A minibinder for Brocadia RNA-3'-phosphate cyclase

We start with a three-helix minibinder of 76 residues. Its first two helices lie across strands of the target, RNA-3'-phosphate cyclase from Brocadia, and its second and third meet the neighbouring target helices. Every structure and binding outcome we discuss is a computed prediction, not a measurement.

Here is the target: MIQGVSAVSNLERIIAQRQQTQAKLNFLERNIPHEIGITEIPAAGKGTMMFLIGTFEQSQCCYFSLGAPRKRAETVADEACNQFFSFLETKGVIDEYLADQLIIPLALTKVTSHYVTPRITRHLLTNIEIVKLFLPVTVDVVGNLDEEGLVKIACPA

And here is the starting design: SERQLQELFRIFFETAHLGPGGPGEELAQQASKLFALVVLLLQRARSEEEAQRILERGAEIMEEIHREVEELARRQ

Here is the predicted structure of the unmutated complex.
């Protein structure tokens, strides 16, 4: 199940509609259930965003892509969707990006999990600290920054 | 409330737009993960009081991330 938002600020709503339509085409082509909305943001400047949350039985992920001058709305949508598709194709190998994405879904399970990351990153450590502010989990990271490490996530019963 | 969630998204949206190509890009990525976490926790909340706590804590952290990204963008 994909939940998404196509957002614009101080630009025409049609840009958000083009982003939404393109993202829906990507998910329909792959038979992925999705719900993508449109919102207009009262922000200070001009901008667009395609934001996605993927929810699976034992996994969640999120990705976003921003608009830019001379960047087509369809490209913004494709960039966000392709990050999600790349995540789905990462089987049997945990890289530093997947290691970061695994924190939230593993923190939401009722079992203790652990995995090896090829690199402990600042993003990983920051993500862990944020999750601990919302969930009563114990997360242990063994290893040094920028090196291979072990992540252990223990959830309360 | 939905209004608080929309305000949280607005702050995230502004934070992300300060980060591209700049020193705050990593923090902008963390802002997106925070927003996703808030959404997921709200879906699991058992009471209105719990939902309110999630939203208030999320807003505090998001505003801190935003301020840090603003500071980094101003320096560079």
């Amino acid at each position: 199940m994909i939940q998404g938002v196509s957002a614009v600020s101080n630009l025409e709503r049609i840009i958000a509609q083009r982003q939404q339509t393109q993202a829906k085409l990507n998910f329909l082509e792959r038979n992925i259930p999705h719900e993508i909305g449109i919102t207009e943001i009262p922000a200070a400047g001009k901008g667009t965003m395609m934001f996605l949350i993927g929810t699976f039985e034992q996994s969640q992920c999120c990705y976003f892509s921003l608009g830019a001058p001379r960047k087509r709305a369809e490209t913004v949508a494709d960039e966000a969707c392709n990050q999600f598709f790349s995540f789905l194709e990462t089987k049997g190998v945990i890289d530093e990006y997947l290691a970061d994405q695994l924190i939230i879904p593993l923190a939401l399970t009722k079992v203790t999990s652990h995995y090896v990351t090829p690199r402990i990153t600042r993003h990983l450590l920051t993500n862990i600290e944020i999750v601990k502010l919302f969930l009563p989990v114990t997360v242990d990271v063994v290893g040094n920054l920028d090196e291979e490490g072990l992540v252990k996530i223990a959830c309360p019963a | 409330s939905e209004r608080q969630l929309q305000e949280l998204f607005r702050i995230f949206f502004e934070t992300a737009h300060l980060g591209p190509g700049g020193p705050g890009e990593e923090l902008a990525q963390q802002a997106s993960k925070l927003f996703a976490l808030v959404v997921l926790l709200l879906q699991r909340a058992r009471s209105e009081e719990e939902a309110q706590r999630i939203l208030e804590r999320g807003a505090e952290i998001m505003e801190e991330i935003h301020r840090e990204v603003e500071e980094l963008a101003r320096r560079q």

On binder helix 1, F9, F12 and F13 cover a largely hydrophobic surface that includes target I41, M49, F51 and F64. The following loop passes target L66. Helix 2 runs over target C62 and Q60, and helix 3 rests against target L133 and F134. Each trial modifies the running best, initially this design, and is compared with it.

Trial 1. We begin with E26L, in helix 2, where the glutamate lies against target H123. Predicted affinity is about the same, so E26 stays. Leucine touches target R122 as well as H123, while other contacts come and go, apparently with no net benefit.

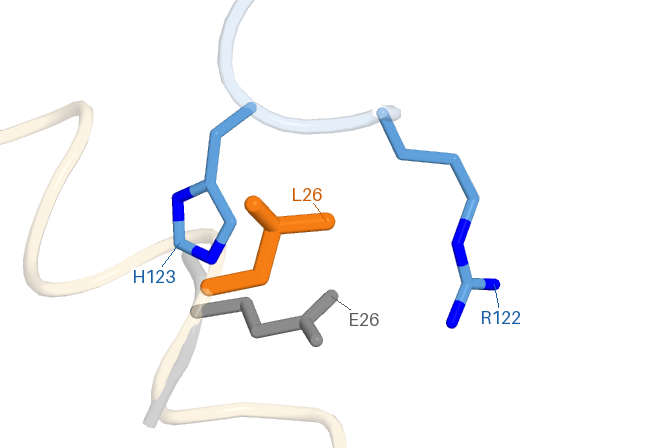
E26L beside target R122 and H123, with the old side chain gray, the new one orange and target residues blue. The close-ups each come from a single predicted structure, whose polar contacts are dashed; the discussion ignores those that don't recur across predictions.

Trial 2. F13P replaces a helix 1 ring nestled among target A7, S9, I41, A43, G47, T48 and M49. The modelled interaction gets much weaker, and the binder cannot be placed reliably. Proline probably leaves that space unfilled, and it may also distort the helix.

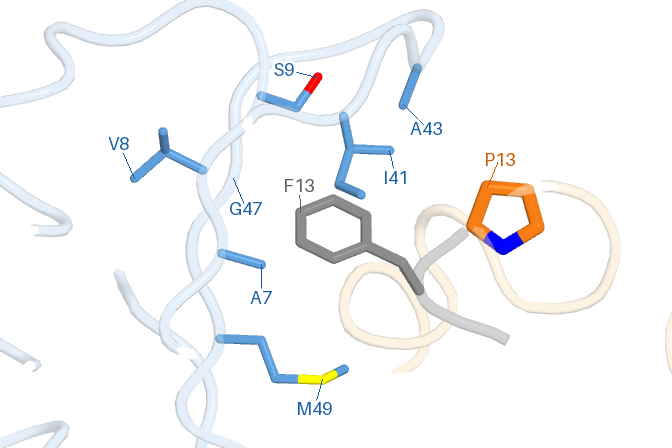
F13P, laid onto the earlier pose, among target residues including A7, I41 and M49.

Trial 3. Now F13G removes the same ring, while I54M and R57Q alter helix 3. Both old helix 3 residues touch target F134, and R57 also hydrogen-bonds to the backbone of target L133. Together these are expected to hurt badly. No dependable pose emerges. Losing the ring is a plausible cause, but we cannot separate the three substitutions.

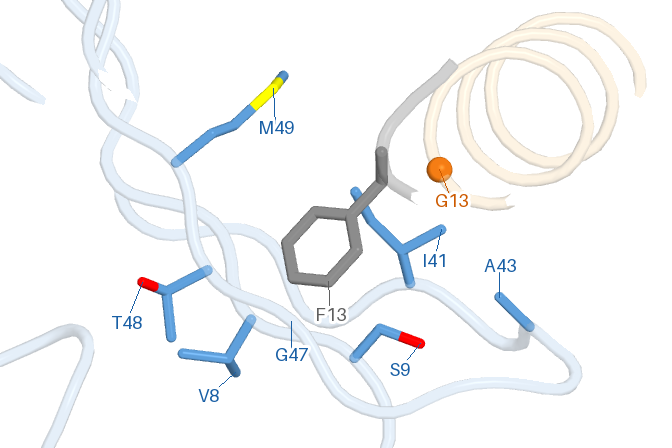
F13G with surrounding target residues, including S9, I41, T48 and M49.

Trial 4. Consider P20R with R57L. The loop proline rests on target L66, and the arginine lies against target L133 and F134. Predicted affinity is higher, and both substitutions enter the running best. R20 keeps the contact with target L66 and hydrogen-bonds to the backbone of L66 and G67. L57 retains the packing at its site but loses the hydrogen bond. The new loop bonds could explain the gain, although either substitution may contribute.

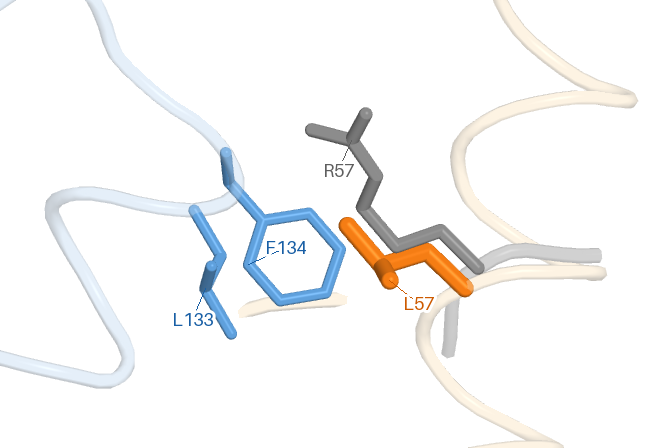
R57L next to target L133 and F134.

Trial 5. R20Q changes only that loop arginine, with its bonds to target L66 and G67. The modelled interaction weakens, so we keep R20. Glutamine still touches target L66 but makes neither backbone bond, which suggests that arginine's reach and hydrogen-bond donors matter here.

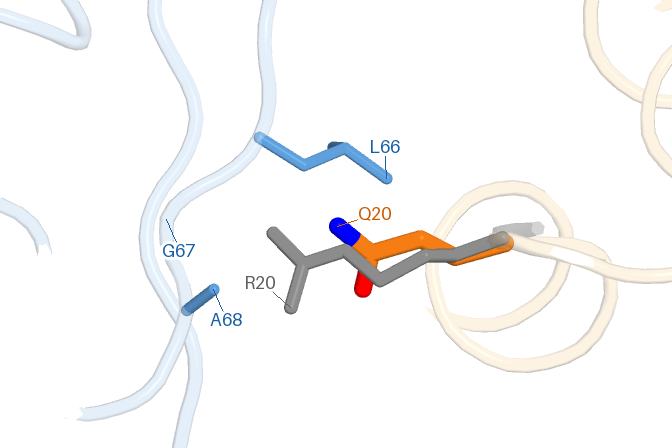
R20Q alongside target L66, G67 and A68.

Trial 6. Back on helix 1, F9E replaces a ring that contacts target V5, A7, T39, I41, M49 and F51. Predicted affinity is far lower, and the binder's position becomes uncertain. The likely cost is twofold: hydrophobic packing disappears, and a charge faces a mostly nonpolar surface.

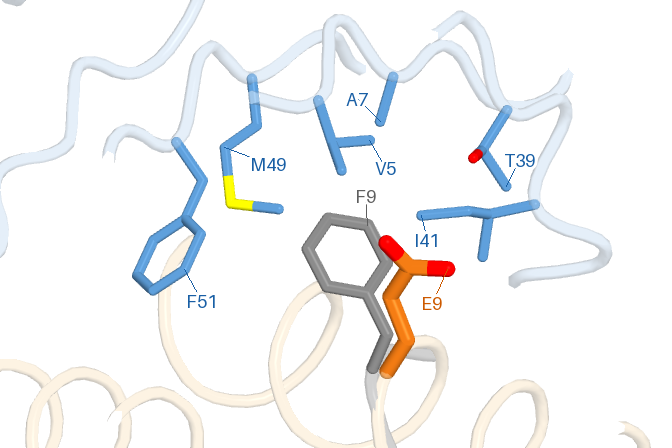
F9E amid target V5, A7, T39, I41, M49 and F51.

Trial 7. L40R sits late in helix 2, where the leucine touches target Q60. This substitution is expected to help, and it joins the running best. R40 still meets target Q60 and adds a salt bridge to target E148. The binder also shifts, and the backbone of its A36 hydrogen-bonds to target Q60. A long polar side chain seems to suit this polar neighbourhood, though the shift makes it hard to credit any one contact.

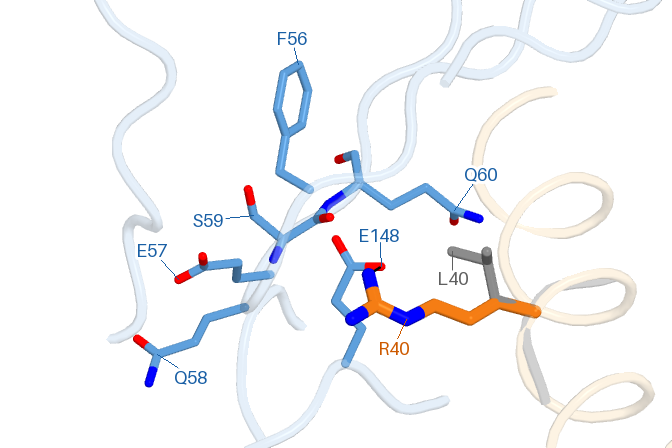
L40R near target Q58, Q60 and E148, with the old binder laid onto the new pose.

Trial 8. Next come F12Y and L41R. Binder F12 covers target M49, F51 and F64, while binder L41 only grazes target E148 and L150. The modelled interaction is much weaker. Y12 loses target F64, and R41 merely brushes target V142 and G143; new contacts elsewhere do not compensate. The added hydroxyl may fit poorly on this hydrophobic patch, but the arginine could also be responsible.

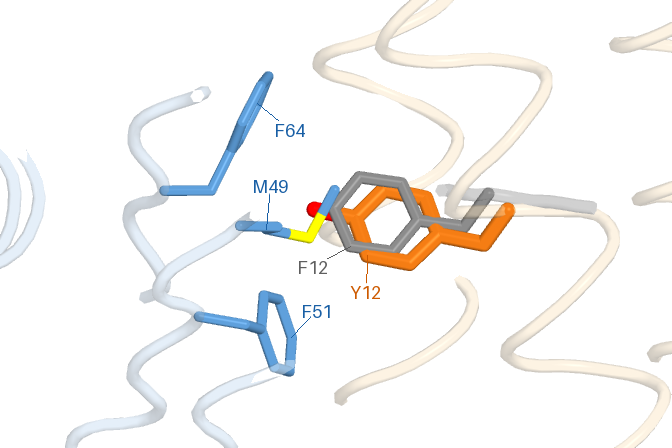
F12Y against target M49, F51 and F64.

Trial 9. R10I and R20K exchange two arginines, one lying on target I41 and P42, the other touching target L66 and bonding to the G67 backbone. The pair is expected to hurt. In a shifted pose, I10 adds target A43, but binder F9 loses target V5. K20 lacks the backbone bond and brings its positive charge near target K71. That fits a need for arginine's particular head group, although position 10 changes too.

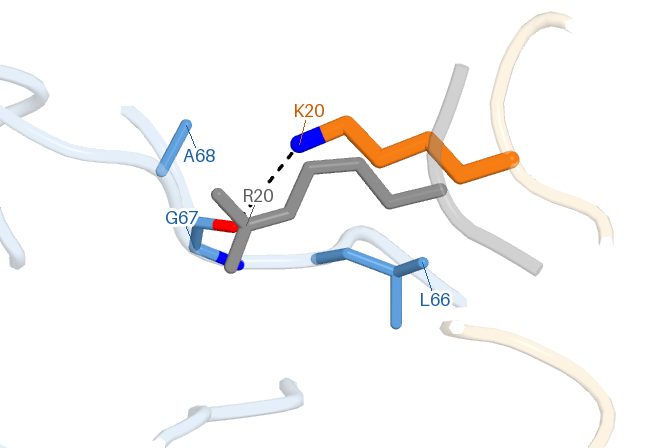
R20K beside target L66, G67 and A68.

Trial 10. What about K33R, where the helix 2 lysine leans on target C62? Predicted affinity is essentially unchanged, and the running best stands. Arginine keeps that contact and reaches target V116, so the two long, positive side chains seem interchangeable in this setting.

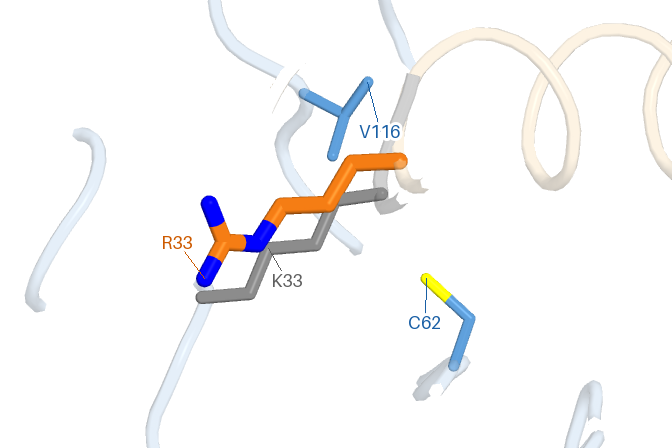
K33R with target C62 and V116.

Trial 11. Here K33R, beside target C62, comes with R20A and R40L. The outgoing arginines bond to the target's G67 backbone and E148, respectively. The modelled interaction gets weaker. The binder moves, and R33 forms a salt bridge with target D100. However, A20 hardly reaches target L66, L40 cannot pair with target E148, and binder A36 loses its bond to target Q60. These losses probably outweigh the new bridge.

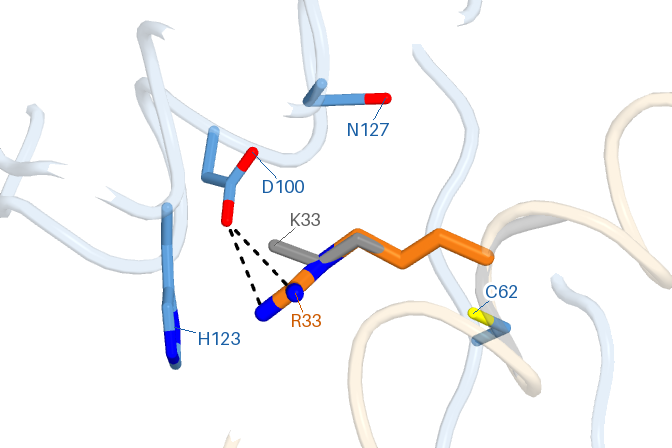
K33R near target C62, D100, H123 and N127, with the old binder laid onto the new pose.

Trial 12. We now combine F13L, V39R and R40L. F13 occupies its site around target A7, I41 and M49, V39 lightly touches target I53, and R40 meets target Q60 and E148. Predicted affinity falls sharply, leaving no trustworthy pose to inspect. Leucine may be too small to replace the ring, but the helix 2 substitutions could share the blame.

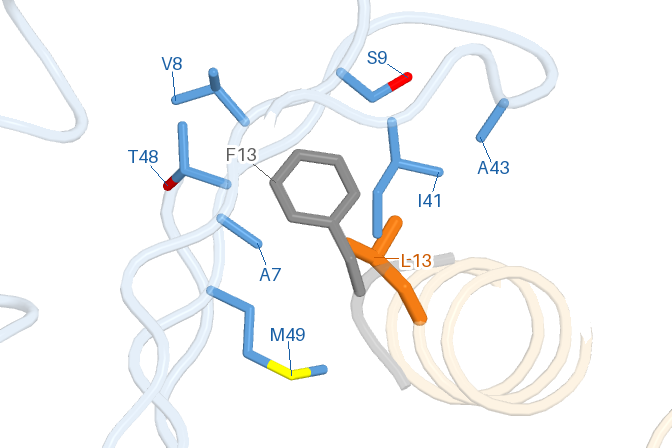
F13L among target residues including A7, S9, I41 and M49.

Trial 13. R10N, K33R and L57R make one change in each helix. R10 touches target I41 and P42, K33 touches target C62, and L57 now lies on target K152. The modelled interaction gets stronger, and all three are carried forward. The pose shifts: N10 keeps target I41, R33 keeps target C62, and the restored R57 joins binder I61 against target F134. Binder Q6 also gains a hydrogen bond to target T39. Since K33R alone makes little difference, the gain probably involves the other substitutions or the combination.

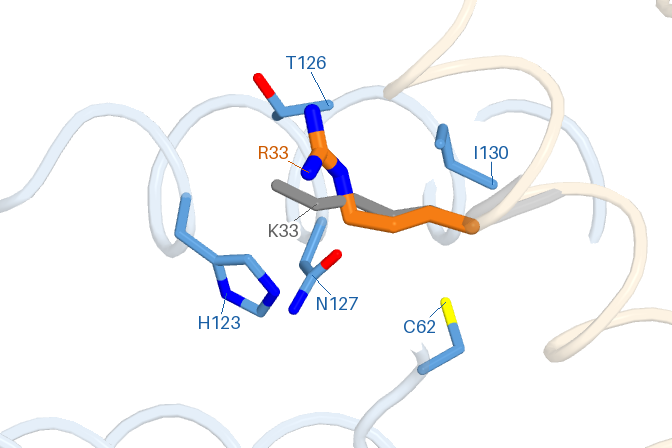
K33R near target C62, H123, T126, N127 and I130, with the old binder laid onto the new pose.

Trial 14. E68R reverses a charge on helix 3, at a position with no lasting target contact. It is expected to make little difference and is not kept. Arginine finds no steady partner either, presumably because it lies outside the interface.

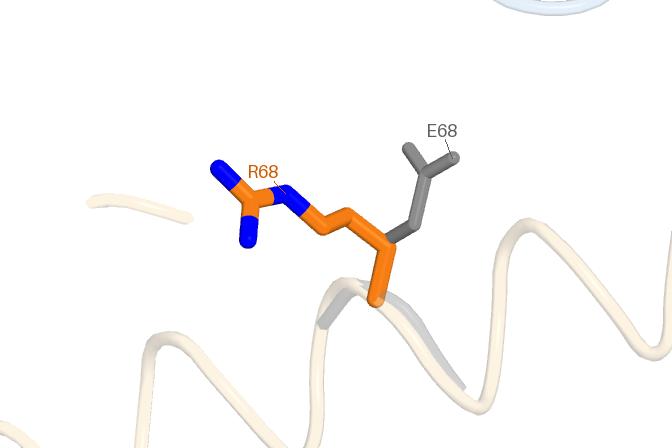
E68R, with the old binder laid onto the new pose and no target residue close enough to draw.

Trial 15. Take R20A, R40L and A59R together. R20 bonds to the backbone of target L66 and G67, R40 now lies along target Q58 and Q60, and A59 has no steady partner. Predicted affinity is much lower. A20 only skims target L66, L40 keeps just target Q60, and R59 makes no lasting contact. Binder R33 trades target C62 for a salt bridge with target D100. Removing both interface arginines is the likely problem, though an indirect effect of R59 is possible.

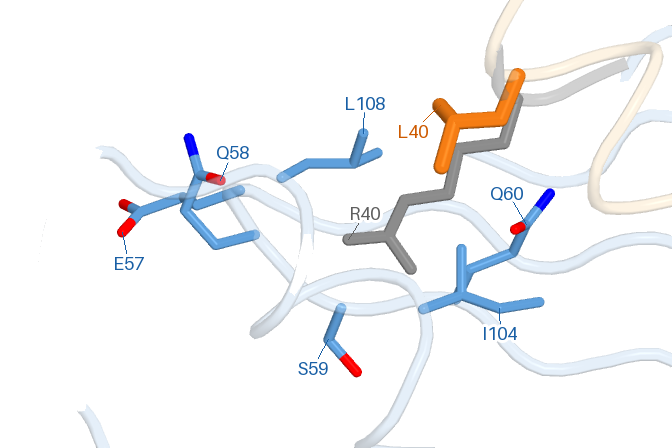
R40L with nearby target residues, including Q58, Q60, I104 and L108.

Trial 16. This time the substitutions are N10K, L37R and R57A. N10 touches target I41, L37 sits against target I104 and F134, and R57 also meets F134. The set is expected to hurt. K10 adds target P42, but R37 loses the hydrophobic contacts and retains only its backbone bond to target Q60. Binder positions 57 and 61 both lose target F134. Uncovering that hydrophobic patch probably explains the result, though no single substitution is isolated.

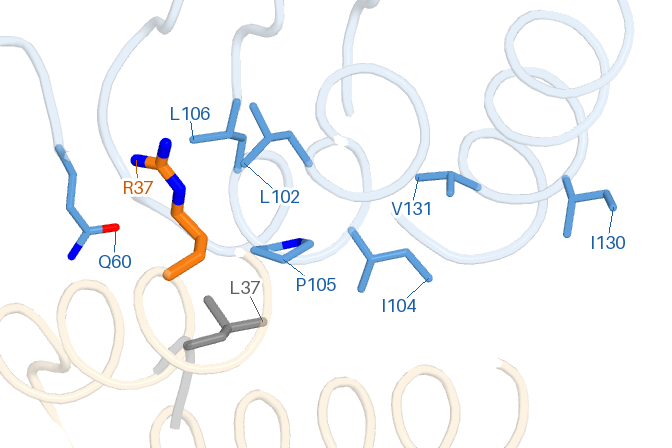
L37R among target residues including Q60, I104, I130 and V131.

Trial 17. F13Y adds a hydroxyl to the ring beside target S9, I41 and M49, and E68R again changes a residue without steady contacts. The modelled interaction is about as strong as before, so neither is kept. Y13 preserves most of the packing and hydrogen-bonds to target S9 and the backbone of target S9, G47 and T48, while R68 stays unengaged. The ring seems to be what counts, and the new bonds may only repay the cost of taking the hydroxyl out of water.

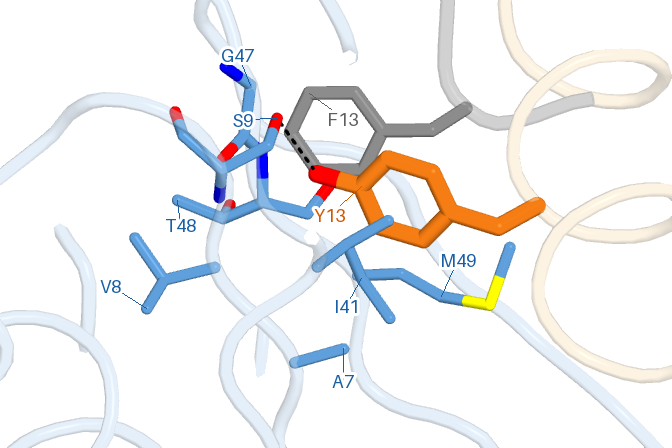
F13Y with surrounding target residues, including S9, G47, T48 and M49.

Trial 18. P23E replaces a loop proline that has no consistent contact with the target. Predicted affinity stays about level, and P23 remains. Glutamate gains no stable partner, which probably explains the indifference.

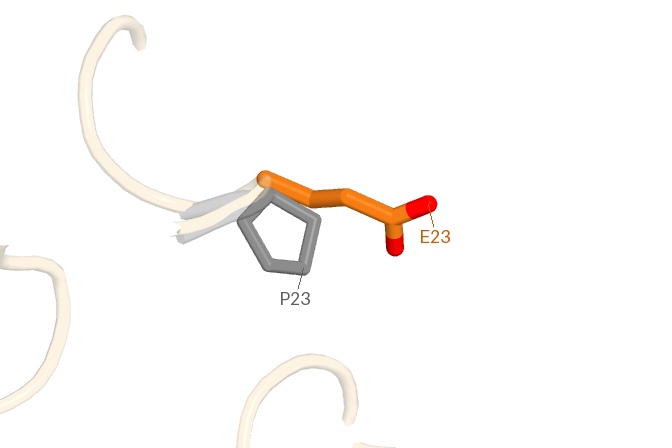
P23E, with no target residue near enough to draw.

The overall best is therefore the design from trial 13, with far higher predicted affinity than the start and a confidently modelled interface. It carries R10N, P20R, K33R and L40R, with position 57 back at its original arginine.

Here is its sequence: SERQLQELFNIFFETAHLGRGGPGEELAQQASRLFALVVRLLQRARSEEEAQRILERGAEIMEEIHREVEELARRQ

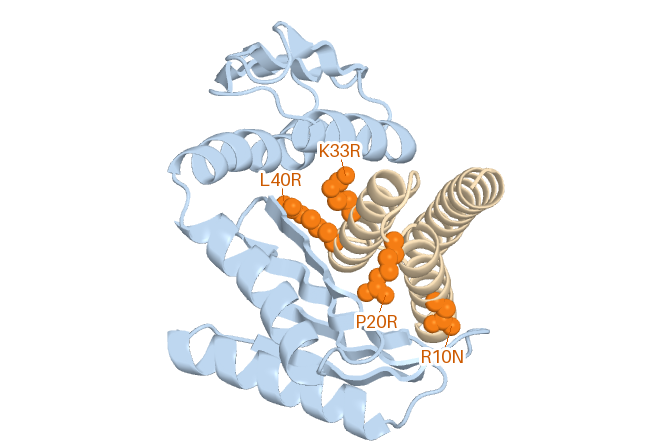
The whole final complex, with the target pale blue, the binder pale orange and side chains that differ from the start as orange spheres.

So what does this target want? The predictions favor aromatic rings at binder positions 9, 12 and 13, covering the strands around target I41, M49, F51 and F64. Phenylalanine serves at all three, and tyrosine is tolerated at 13. They favor arginine at binder position 20, reaching the backbone of target L66 and G67, and arginine over leucine at 40, beside target Q58 and Q60, even though its salt bridge is absent from the final pose. They also favor keeping target F134 covered, here by binder L34, L37, R57 and I61. Binder N10 and R33 have no demonstrated benefit on their own, and the substitutions tried at 23, 26 and 68 change little.

The predictions argue most directly against glutamate at binder position 9, proline at 13 and glutamine in place of arginine at 20. Glycine or leucine at 13, tyrosine at 12, lysine or alanine at 20, and arginine at 37, 39 or 41 also look worth avoiding, though we see those only in combination with other substitutions.